# Fitting a nanobody to the helices of a DUF2299 protein

How does a binder grip a surface that mixes acidic, basic and oily side chains? It has to pair with charges of both signs and cover the nonpolar patches between them. That is the problem posed by this largely helical site on a DUF2299 domain-containing protein from Thermococcus.

Target sequence: MAGTHETIEVIKGIIHILEQAKMPSGIHIENSRDVTVEGNILINCGIEVKNSEKVEVFANRVDDKTRGEVIELLYDLIALLKYQPRDRSKIKEVLSKIKQIAEPVYYALISVSTLKDIMGL

Starting nanobody: QVQLVESGGGLVQAGGSLRLSCGASGTYDIILSMGWYRQASGKQRELVASIVDEDEERYADSVKGRFTISRDNAKNTVYLQMNSLKPEDTAVYYCKAKFLGSLSFEDYWGQGTQVTVSS

Predicted starting complex, target first:
């Protein structure tokens, strides 16, 4: 299951990024294009975006509850990938829930061919 | 029907240690993950630690370096070694197990065990 191990390592990398997003910061983006803001912890502060286009904000505005829910779903995904035979229906369900509450995380996940194939993309 | 039975809670002085155990009885089904949550009086239940299989461990920041989760798949048992206990660790500790059910994930919770850490 070489592809399974590689997929799990990608998921663990995403978990690490989300855990680092606990660091306090305030971020202001103005008069900009093609900006990605990810992996920042925003406690009692926000991201202000003015006069900008194609700004992607990923894992930055996740409060502790929502971020905790995404991390829990990512661990569920790891467990499902370790389970044999693979339950594609359950994997799809978890990925769809991640898309609903943390869309940038979903797109990072489906960049992995195993998960892209499960979603039929 | 699956039952989760916790043990090992009690009263301990700050700086002390406790070891919690949680066994799943009545099943040989696949347990995807097991873990520990705690709820202090007037607070929301929070994750303490969880483990997928025997090697993918997760800890709350507040317990990293002090608590260790482990799992014995052969016994369907999860353990929480709690060292360097602080009064802030006082809570009811709940065991949780997640099963792969035929129709859905099935989450089971223990009844809880009280841990009280005195100054």
């Amino acid at each position: 299951m070489a592809g399974t191990h590689e997929t799990i390592e990608v998921i663990k990398g995403i978990i690490h990024i989300l855990e680092q997003a606990k660091m306090p910061s305030g971020i202001h983006i103005e008069n900009s294009r093609d900006v990605t803001v990810e992996g920042n912890i925003l406690i009692n502060c926000g991201i202000e975006v003015k006069n900008s286009e194609k700004v992607e904000v990923f894992a930055n505005r996740v409060d502790d509850k929502t971020r905790g829910e995404v991390i829990e779903l990512l661990y569920d995904l790891i467990a499902l990938l370790k389970y044999q035979p693979r339950d594609r229906s359950k994997i799809k369900e978890v990925l769809s829930k991640i898309k609903q509450i943390a869309e940038p995380v979903y797109y990072a996940l489906i960049s992995v061919s195993t998960l892209k194939d499960i979603m039929g993309l | 029907q699956v039952q989760l039975v916790e043990s090992g809670g009690g009263l301990v002085q700050a700086g002390g240690s406790l070891r919690l155990s949680c066994g799943a009885s009545g099943t040989y089904d696949i347990i995807l993950s097991m873990g520990w949550y705690r709820q202090a009086s007037g607070k929301q239940r929070e994750l303490v630690a969880s483990i997928v299989d025997e090697d993918e461990e997760r800890y709350a920041d507040s317990v990293k370096g002090r608590f260790t989760i482990s799992r014995d798949n052969a016994k369907n048992t999860v353990y929480l070694q709690m060292n360097s206990l602080k009064p802030e660790d006082t809570a009811v500790y709940y065991c949780k197990a997640k099963f792969l059910g035929s129709l859905s994930f099935e989450d089971y919770w223990g009844q809880g065990t009280q841990v009280t850490v005195s100054s």

All structures and changes in binding here are computed, not measured. Residues are numbered sequentially along each chain, with no antibody scheme. Every swap is made in the binder, on the current lead, which is the best design so far.

## Ile30Val + Arg58Ser

What happens to affinity when Ile30Val + Arg58Ser is introduced? Predicted affinity falls. In the starting binder, Ile30 in CDR1 rests on target Tyr83, and Arg58 in CDR2 on target Ile71 and Tyr75. Shorter side chains may not reach these partners, though the variant's placement is too uncertain to tell.

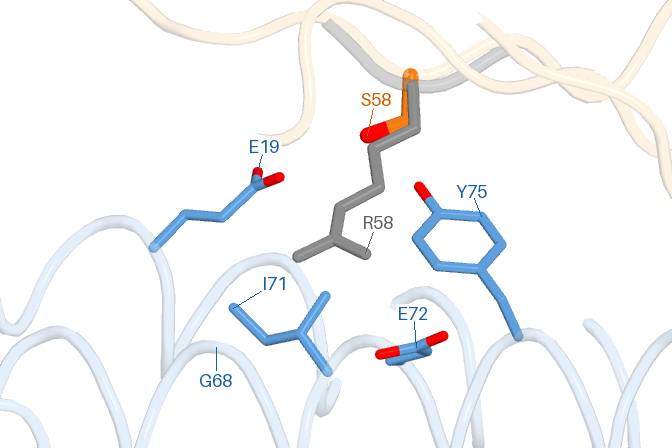
Arg58Ser laid onto the earlier design's pose near target Ile71, Glu72 and Tyr75, with the old side chain gray, the new one orange and target residues blue. Throughout, dashed lines are the polar contacts of just the one model drawn; the text counts only contacts that most of the models share.

## Leu100Ile + Phe105Tyr

After Leu100Ile + Phe105Tyr, does the binder hold on more or less avidly? Less avidly, the prediction suggests. These CDR3 positions originally cover target Tyr83 and Leu80, respectively. Earlier branching or an added hydroxyl could disturb that nonpolar fit, but no dependable pose emerges.

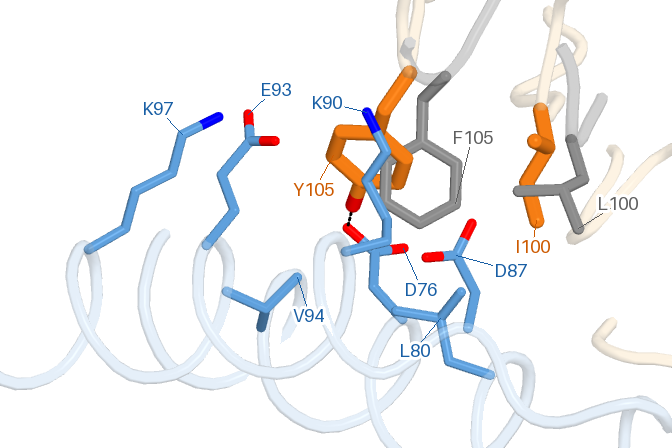
Leu100Ile and Phe105Tyr near target Leu80, Lys90 and Val94.

## Leu103Phe + Ser104Ala + Phe105Gly

Does Leu103Phe + Ser104Ala + Phe105Gly reduce affinity? Yes, computed affinity decreases. In the current lead, Leu103 hydrogen-bonds through the backbone to target Lys90, which Ser104 only brushes. Glycine removes the ring covering target Leu80 and may loosen CDR3, although the new contacts are unresolved.

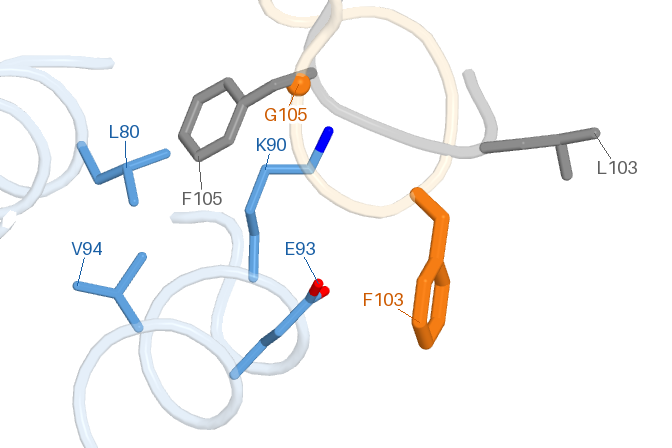
Leu103Phe and Phe105Gly near target Leu80, Lys90 and Glu93.

## Glu57Thr

Would you keep Glu57Thr or drop it? Keep it; predicted binding improves, making this the current lead. Glu57 in CDR2 only grazes target Tyr75, and threonine has no lasting partner, so the benefit is probably indirect. Binder Arg58 trades target Ile71 for a salt bridge to Glu72, perhaps freed by losing an acidic neighbor. Binder Leu32 gains target Leu80, while binder Asp55 loses its bridge to target Lys82 and Glu56 its packing on target Lys12.

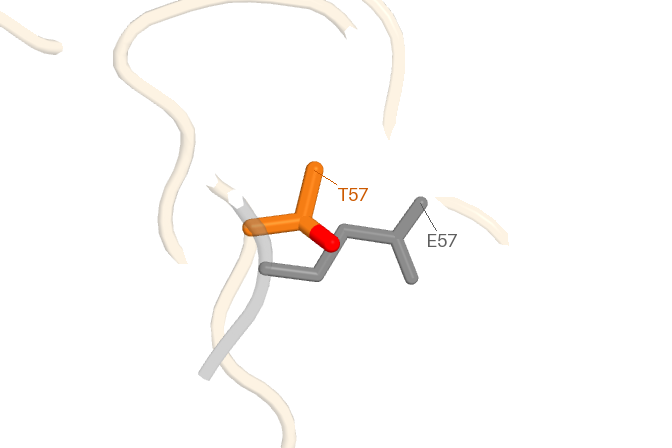
Glu57Thr, with no target residue close enough to draw.

## Arg58Lys + Ser104Phe

Is Arg58Lys + Ser104Phe a stronger binder, a weaker one, or no different? Much weaker, by prediction, and its pose is uncertain. Arg58 bridges to target Glu72 and lies against Tyr75; lysine keeps the charge but lacks the flat guanidinium group. Phenylalanine may also crowd target Lys90 and Glu93, which Ser104 only skims.

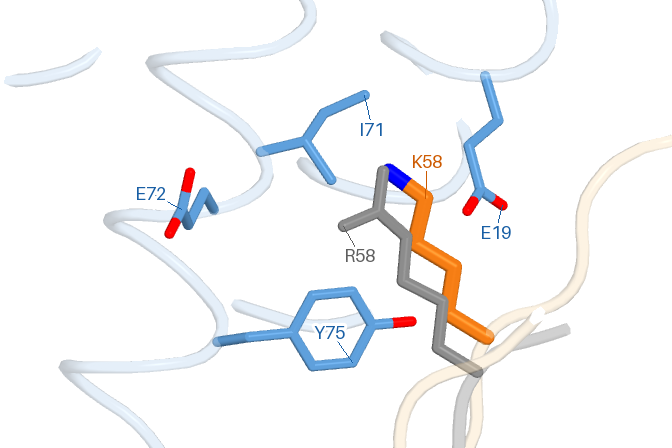
Arg58Lys near target Glu72 and Tyr75.

## Asp53Gly + Arg58Trp

Does Asp53Gly + Arg58Trp strengthen the binder's hold? No, modelled binding gets far weaker. The variant cannot be placed reliably, but neither new residue can sustain the CDR2 salt bridges from Asp53 to target Lys82 and Arg58 to target Glu72.

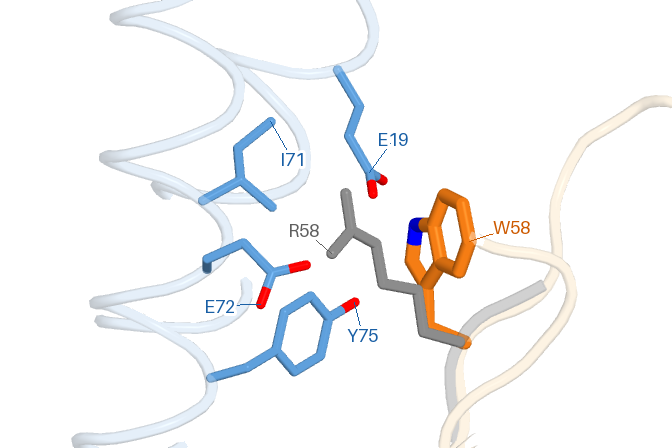
Arg58Trp laid onto the earlier design's pose near target Glu72 and Tyr75.

## Gly101Ile + Ser104Asp

How does affinity respond to Gly101Ile + Ser104Asp? It is predicted to fall sharply. Both CDR3 residues sit lightly against target Lys90, with Ser104 also near target Glu93. Isoleucine may restrict the loop and aspartate may repel that glutamate, but without a credible pose these remain guesses.

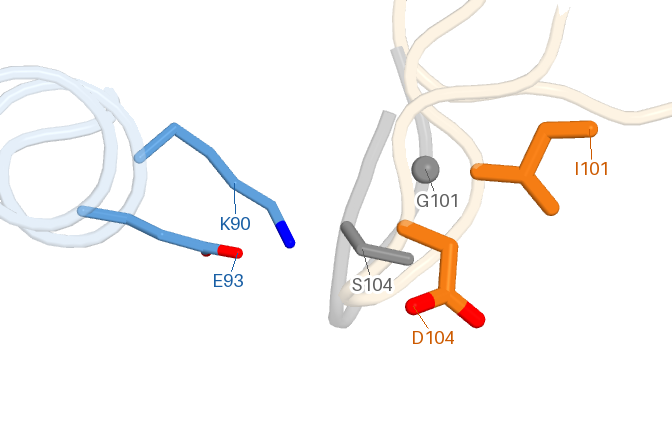
Gly101Ile and Ser104Asp near target Lys90 and Glu93.

## Lys98Arg + Leu100Trp + Asp107Asn

With Lys98Arg + Leu100Trp + Asp107Asn, is binding more or less avid? More avid in the model, and this design becomes the current lead. Lys98 bridges only to target Asp76, whereas arginine spans Asp76 and Glu72. Trp100 leaves leucine's partner, target Tyr83, to lie across Lys90 and Glu93. Asn107 grazes target Glu72, replacing an unpartnered acid that might repel it.

Elsewhere, binder Asp29 and Ile30 engage target Lys90 and Leu32 meets target Asp76, while Arg58 gives up its bridge to target Glu72. The three swaps' shares in the gain cannot be separated.

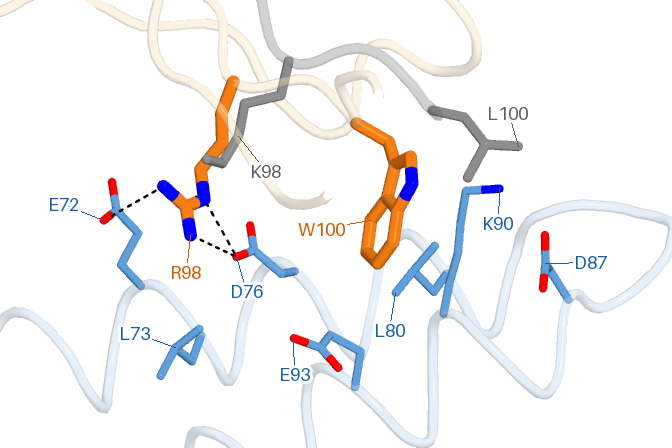
Lys98Arg and Leu100Trp near target Glu72, Asp76, Lys90 and Glu93.

## Glu56Thr + Phe99Val

Does Glu56Thr + Phe99Val lower affinity? No, predicted affinity increases, and both swaps join the current lead. Glu56 forms salt bridges with target Lys12 and Lys82. Threonine instead hydrogen-bonds to Lys82 and nestles against target Lys12, Tyr75 and Ile78, where its methyl group plausibly suits the partly oily surface. Binder Asp55 gains a backbone hydrogen bond to target Lys12, and Arg58 leaves target Ile71. Position 99 has no steady partner either way, though it could influence CDR3's shape.

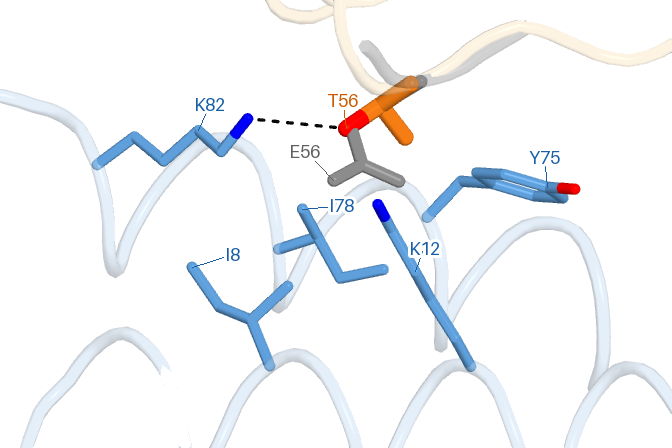
Glu56Thr among target Lys12, Tyr75, Ile78 and Lys82.

## Leu32Met + Lys96Arg + Arg98Glu

Should Leu32Met + Lys96Arg + Arg98Glu be kept or dropped? Drop it; computed binding suffers badly, with no trustworthy pose. Arg98Glu puts an acid where arginine pairs with target Glu72 and Asp76, so repulsion is a likely cause. The other swaps alter Lys96's bridge to target Glu72 and Leu32's seat on target Asp76, Ala79 and Leu80.

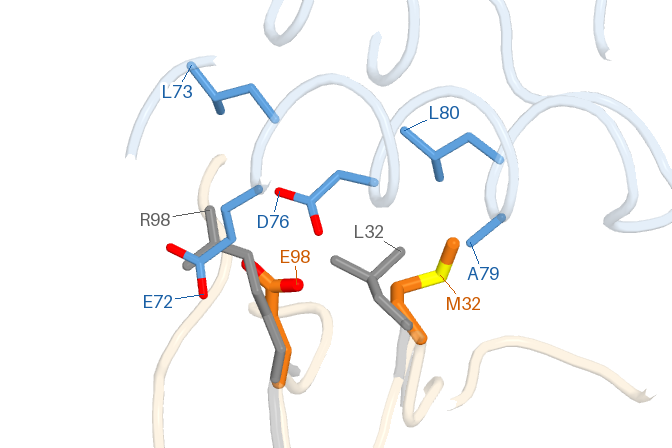
Leu32Met and Arg98Glu laid onto the earlier design's pose near target Glu72, Asp76 and Leu80.

## Ile30Asn

Where does Ile30Asn belong: stronger, weaker or unchanged? Among the weaker predicted binders. Isoleucine touches target Tyr83 and Lys90; asparagine keeps Tyr83 and hydrogen-bonds to it, but loses Lys90. Binder Asp29 also loses its bridge to that lysine, and CDR3 contacts rearrange, with Trp100 shifting from target Glu93 toward Tyr83 and Asp87. The new hydrogen bond apparently does not repay the disruption.

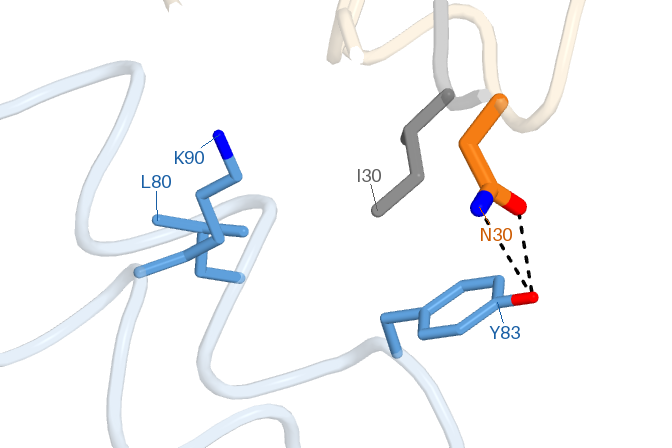
Ile30Asn near target Tyr83 and Lys90.

## Leu32Tyr + Thr56Ile + Trp100Pro

Does Leu32Tyr + Thr56Ile + Trp100Pro tighten the grip? No, it is predicted to weaken greatly. Proline makes no steady contact where Trp100 covers target Leu80, Lys90, Glu93 and Val94. Ile56 lacks the hydroxyl for bonding to target Lys82 and also loses Ile78, while Tyr32 trades target Asp76 for Tyr83. New contacts elsewhere, including binder Asp55's bridge to target Lys82, seem unable to compensate.

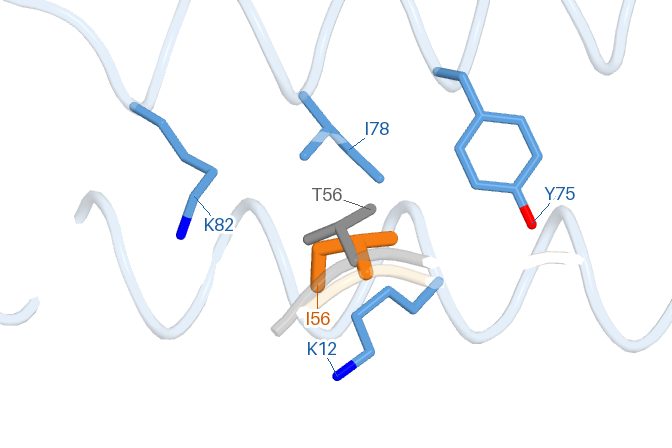
Thr56Ile near target Lys12, Tyr75, Ile78 and Lys82.

## Arg58Leu + Asn107Ser

What does Arg58Leu + Asn107Ser do to affinity? Modelled affinity drops steeply. In the current lead, Arg58 bridges to target Glu19 and leans on Tyr75. Leucine touches both but cannot pair charges. Position 107 skims target Glu72 before and after, making the missing bridge the likelier explanation.

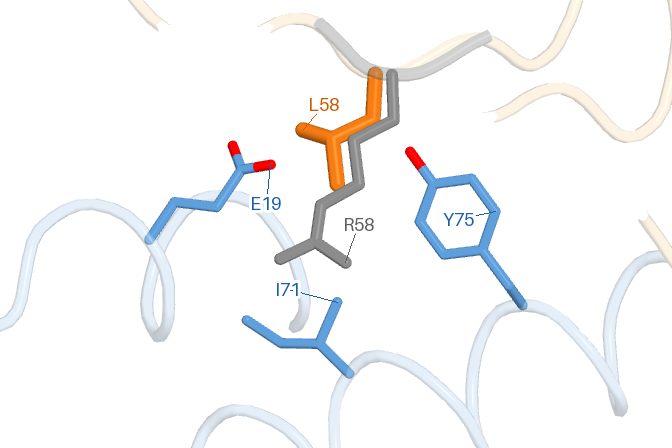
Arg58Leu near target Glu19 and Tyr75.

## Arg98Lys + Leu103Glu + Phe105Trp

After Arg98Lys + Leu103Glu + Phe105Trp, does the binder cling more or less avidly? Far less avidly, according to the prediction. Lysine retains target Asp76 but loses Glu72. Glu103 brings a like charge beside target Glu93, and Trp105 only grazes target Asp76, abandoning phenylalanine's contacts with Leu73, Val94 and Lys97. Binder Arg58's bridge to target Glu19 also disappears, so the damage may be widespread.

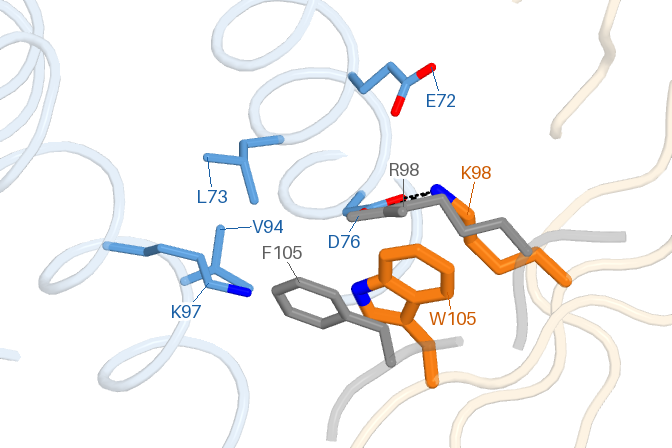
Arg98Lys and Phe105Trp near target Glu72, Leu73, Asp76 and Val94.

## Leu32Ile + Ser104Gly

Is affinity reduced by Leu32Ile + Ser104Gly? Yes, the expected decrease is large. Leucine reaches target Asp76, Ala79 and Leu80, but its isomer reaches only Ala79, suggesting that shape matters here. Binder Asp29 and Ile30 also let go of target Lys90. Position 104 stays peripheral, though glycine could slacken CDR3.

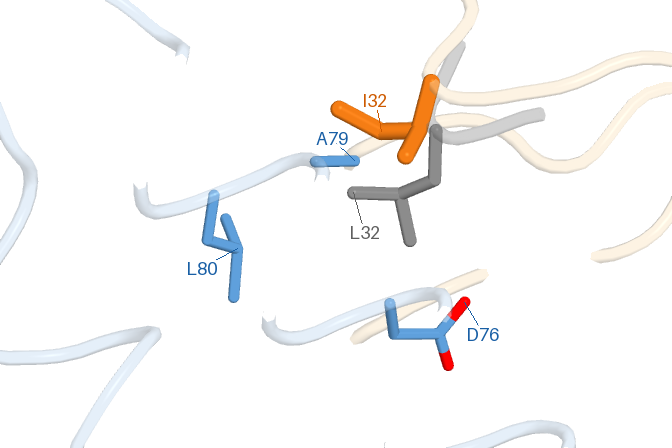
Leu32Ile near target Asp76, Ala79 and Leu80.

## Asp53Leu + Arg58His + Trp100Tyr

Would you carry Asp53Leu + Arg58His + Trp100Tyr forward? No; predicted binding suffers severely, and the pose is unresolved. Leucine cannot replace Asp53's bridge to target Lys82, and short, mostly neutral histidine is unlikely to preserve Arg58's bridge to target Glu19. Tyrosine also offers less surface than Trp100 to target Leu80 and Val94.

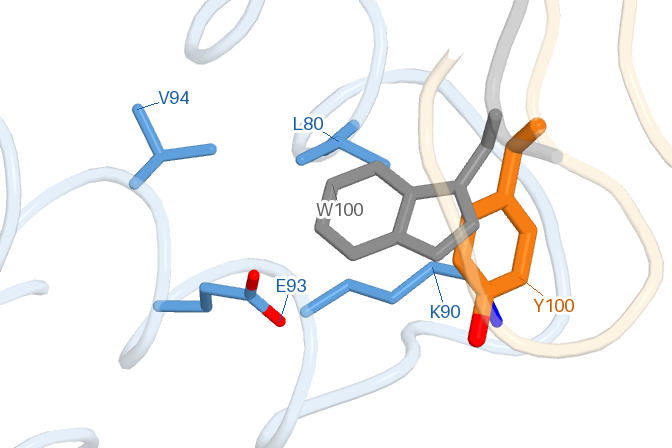
Trp100Tyr laid onto the earlier design's pose near target Leu80, Lys90, Glu93 and Val94.

## Leu103Ser + Phe105Ala

Which bin fits Leu103Ser + Phe105Ala: stronger, weaker or no change? Stronger, by prediction, so this becomes the current lead. Position 103 brushes target Glu93 before and after. Ala105 gives up phenylalanine's contacts with target Leu73, Val94 and Lys97 and only skims Asp76. The contacts do not explain the gain; shedding bulk may let CDR3 settle more comfortably.

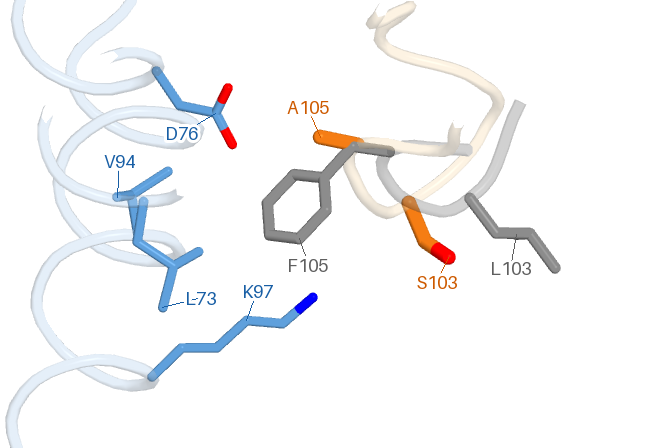
Leu103Ser and Phe105Ala near target Leu73, Asp76, Val94 and Lys97.

## Leu32Ser + Asp53Glu + Asn107Ser

Does Leu32Ser + Asp53Glu + Asn107Ser strengthen binding? No, computed binding is much weaker. Ser32 hydrogen-bonds to target Asp76 but uncovers Ala79 and Leu80. The longer Glu53 touches target Lys82 without aspartate's salt bridge, and Ser107 loses the hydrogen bond that Asn107 now makes to target Glu72. Binder Thr56 also loses its bond to target Lys82, suggesting that CDR2 slips.

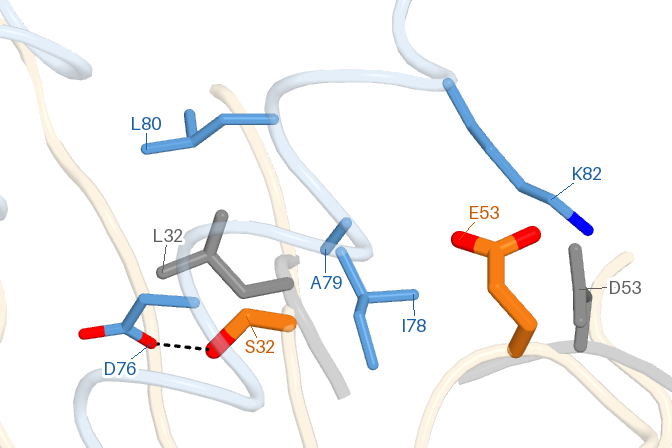
Leu32Ser and Asp53Glu near target Asp76, Ala79, Leu80 and Lys82.

## Lys96Asn

What happens to affinity with Lys96Asn? Predicted affinity holds about steady, and the current lead stays. Asparagine loses lysine's salt bridge to target Glu72, and binder Arg98 and Trp100 shed some packing. The bridge may be dispensable because Arg98 also pairs with that glutamate.

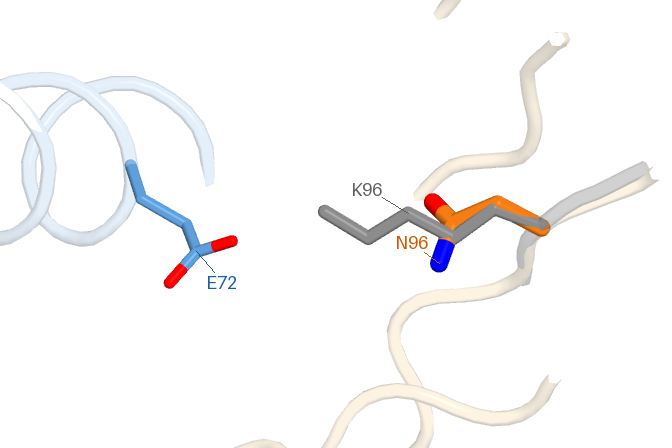
Lys96Asn near target Glu72.

## The best design

The best design carries Glu56Thr + Glu57Thr + Lys98Arg + Phe99Val + Leu100Trp + Leu103Ser + Phe105Ala + Asp107Asn. It is predicted to bind far better than the start, with a confidently modelled interface.

Final sequence: QVQLVESGGGLVQAGGSLRLSCGASGTYDIILSMGWYRQASGKQRELVASIVDEDTTRYADSVKGRFTISRDNAKNTVYLQMNSLKPEDTAVYYCKARVWGSSSAENYWGQGTQVTVSS

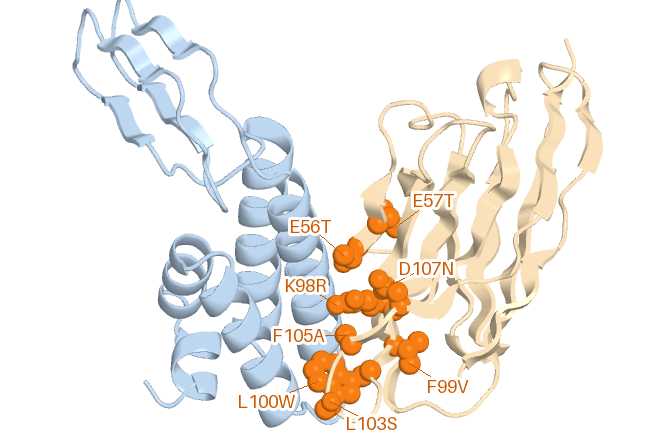
The final complex, with the target pale blue, the binder pale orange and side chains that differ from the start as orange spheres.

## What this target wants

The predictions favor charges matched in both sign and reach: binder Arg98 against target Glu72 and Asp76, Arg58 against target Glu19 and Tyr75, Asp53 against target Lys82, and Asp29 against target Lys90. Binder Lys96 appears optional.

Between the charges, they favor well-fitted nonpolar surfaces: binder Leu32 over target Ala79 and Leu80, Ile30 on target Tyr83, and broad Trp100 across target Leu80, Lys90, Glu93 and Val94. Small, neutral, polar side chains suit binder positions 56, 57, 103 and 107, and alanine suffices at 105.

They disfavor an acid at binder position 98, asparagine at 30, and replacing Leu32, Asp53, Arg58 or Trp100, even with close relatives. Most of these preferences come from combined swaps, so each residue's individual role remains an inference.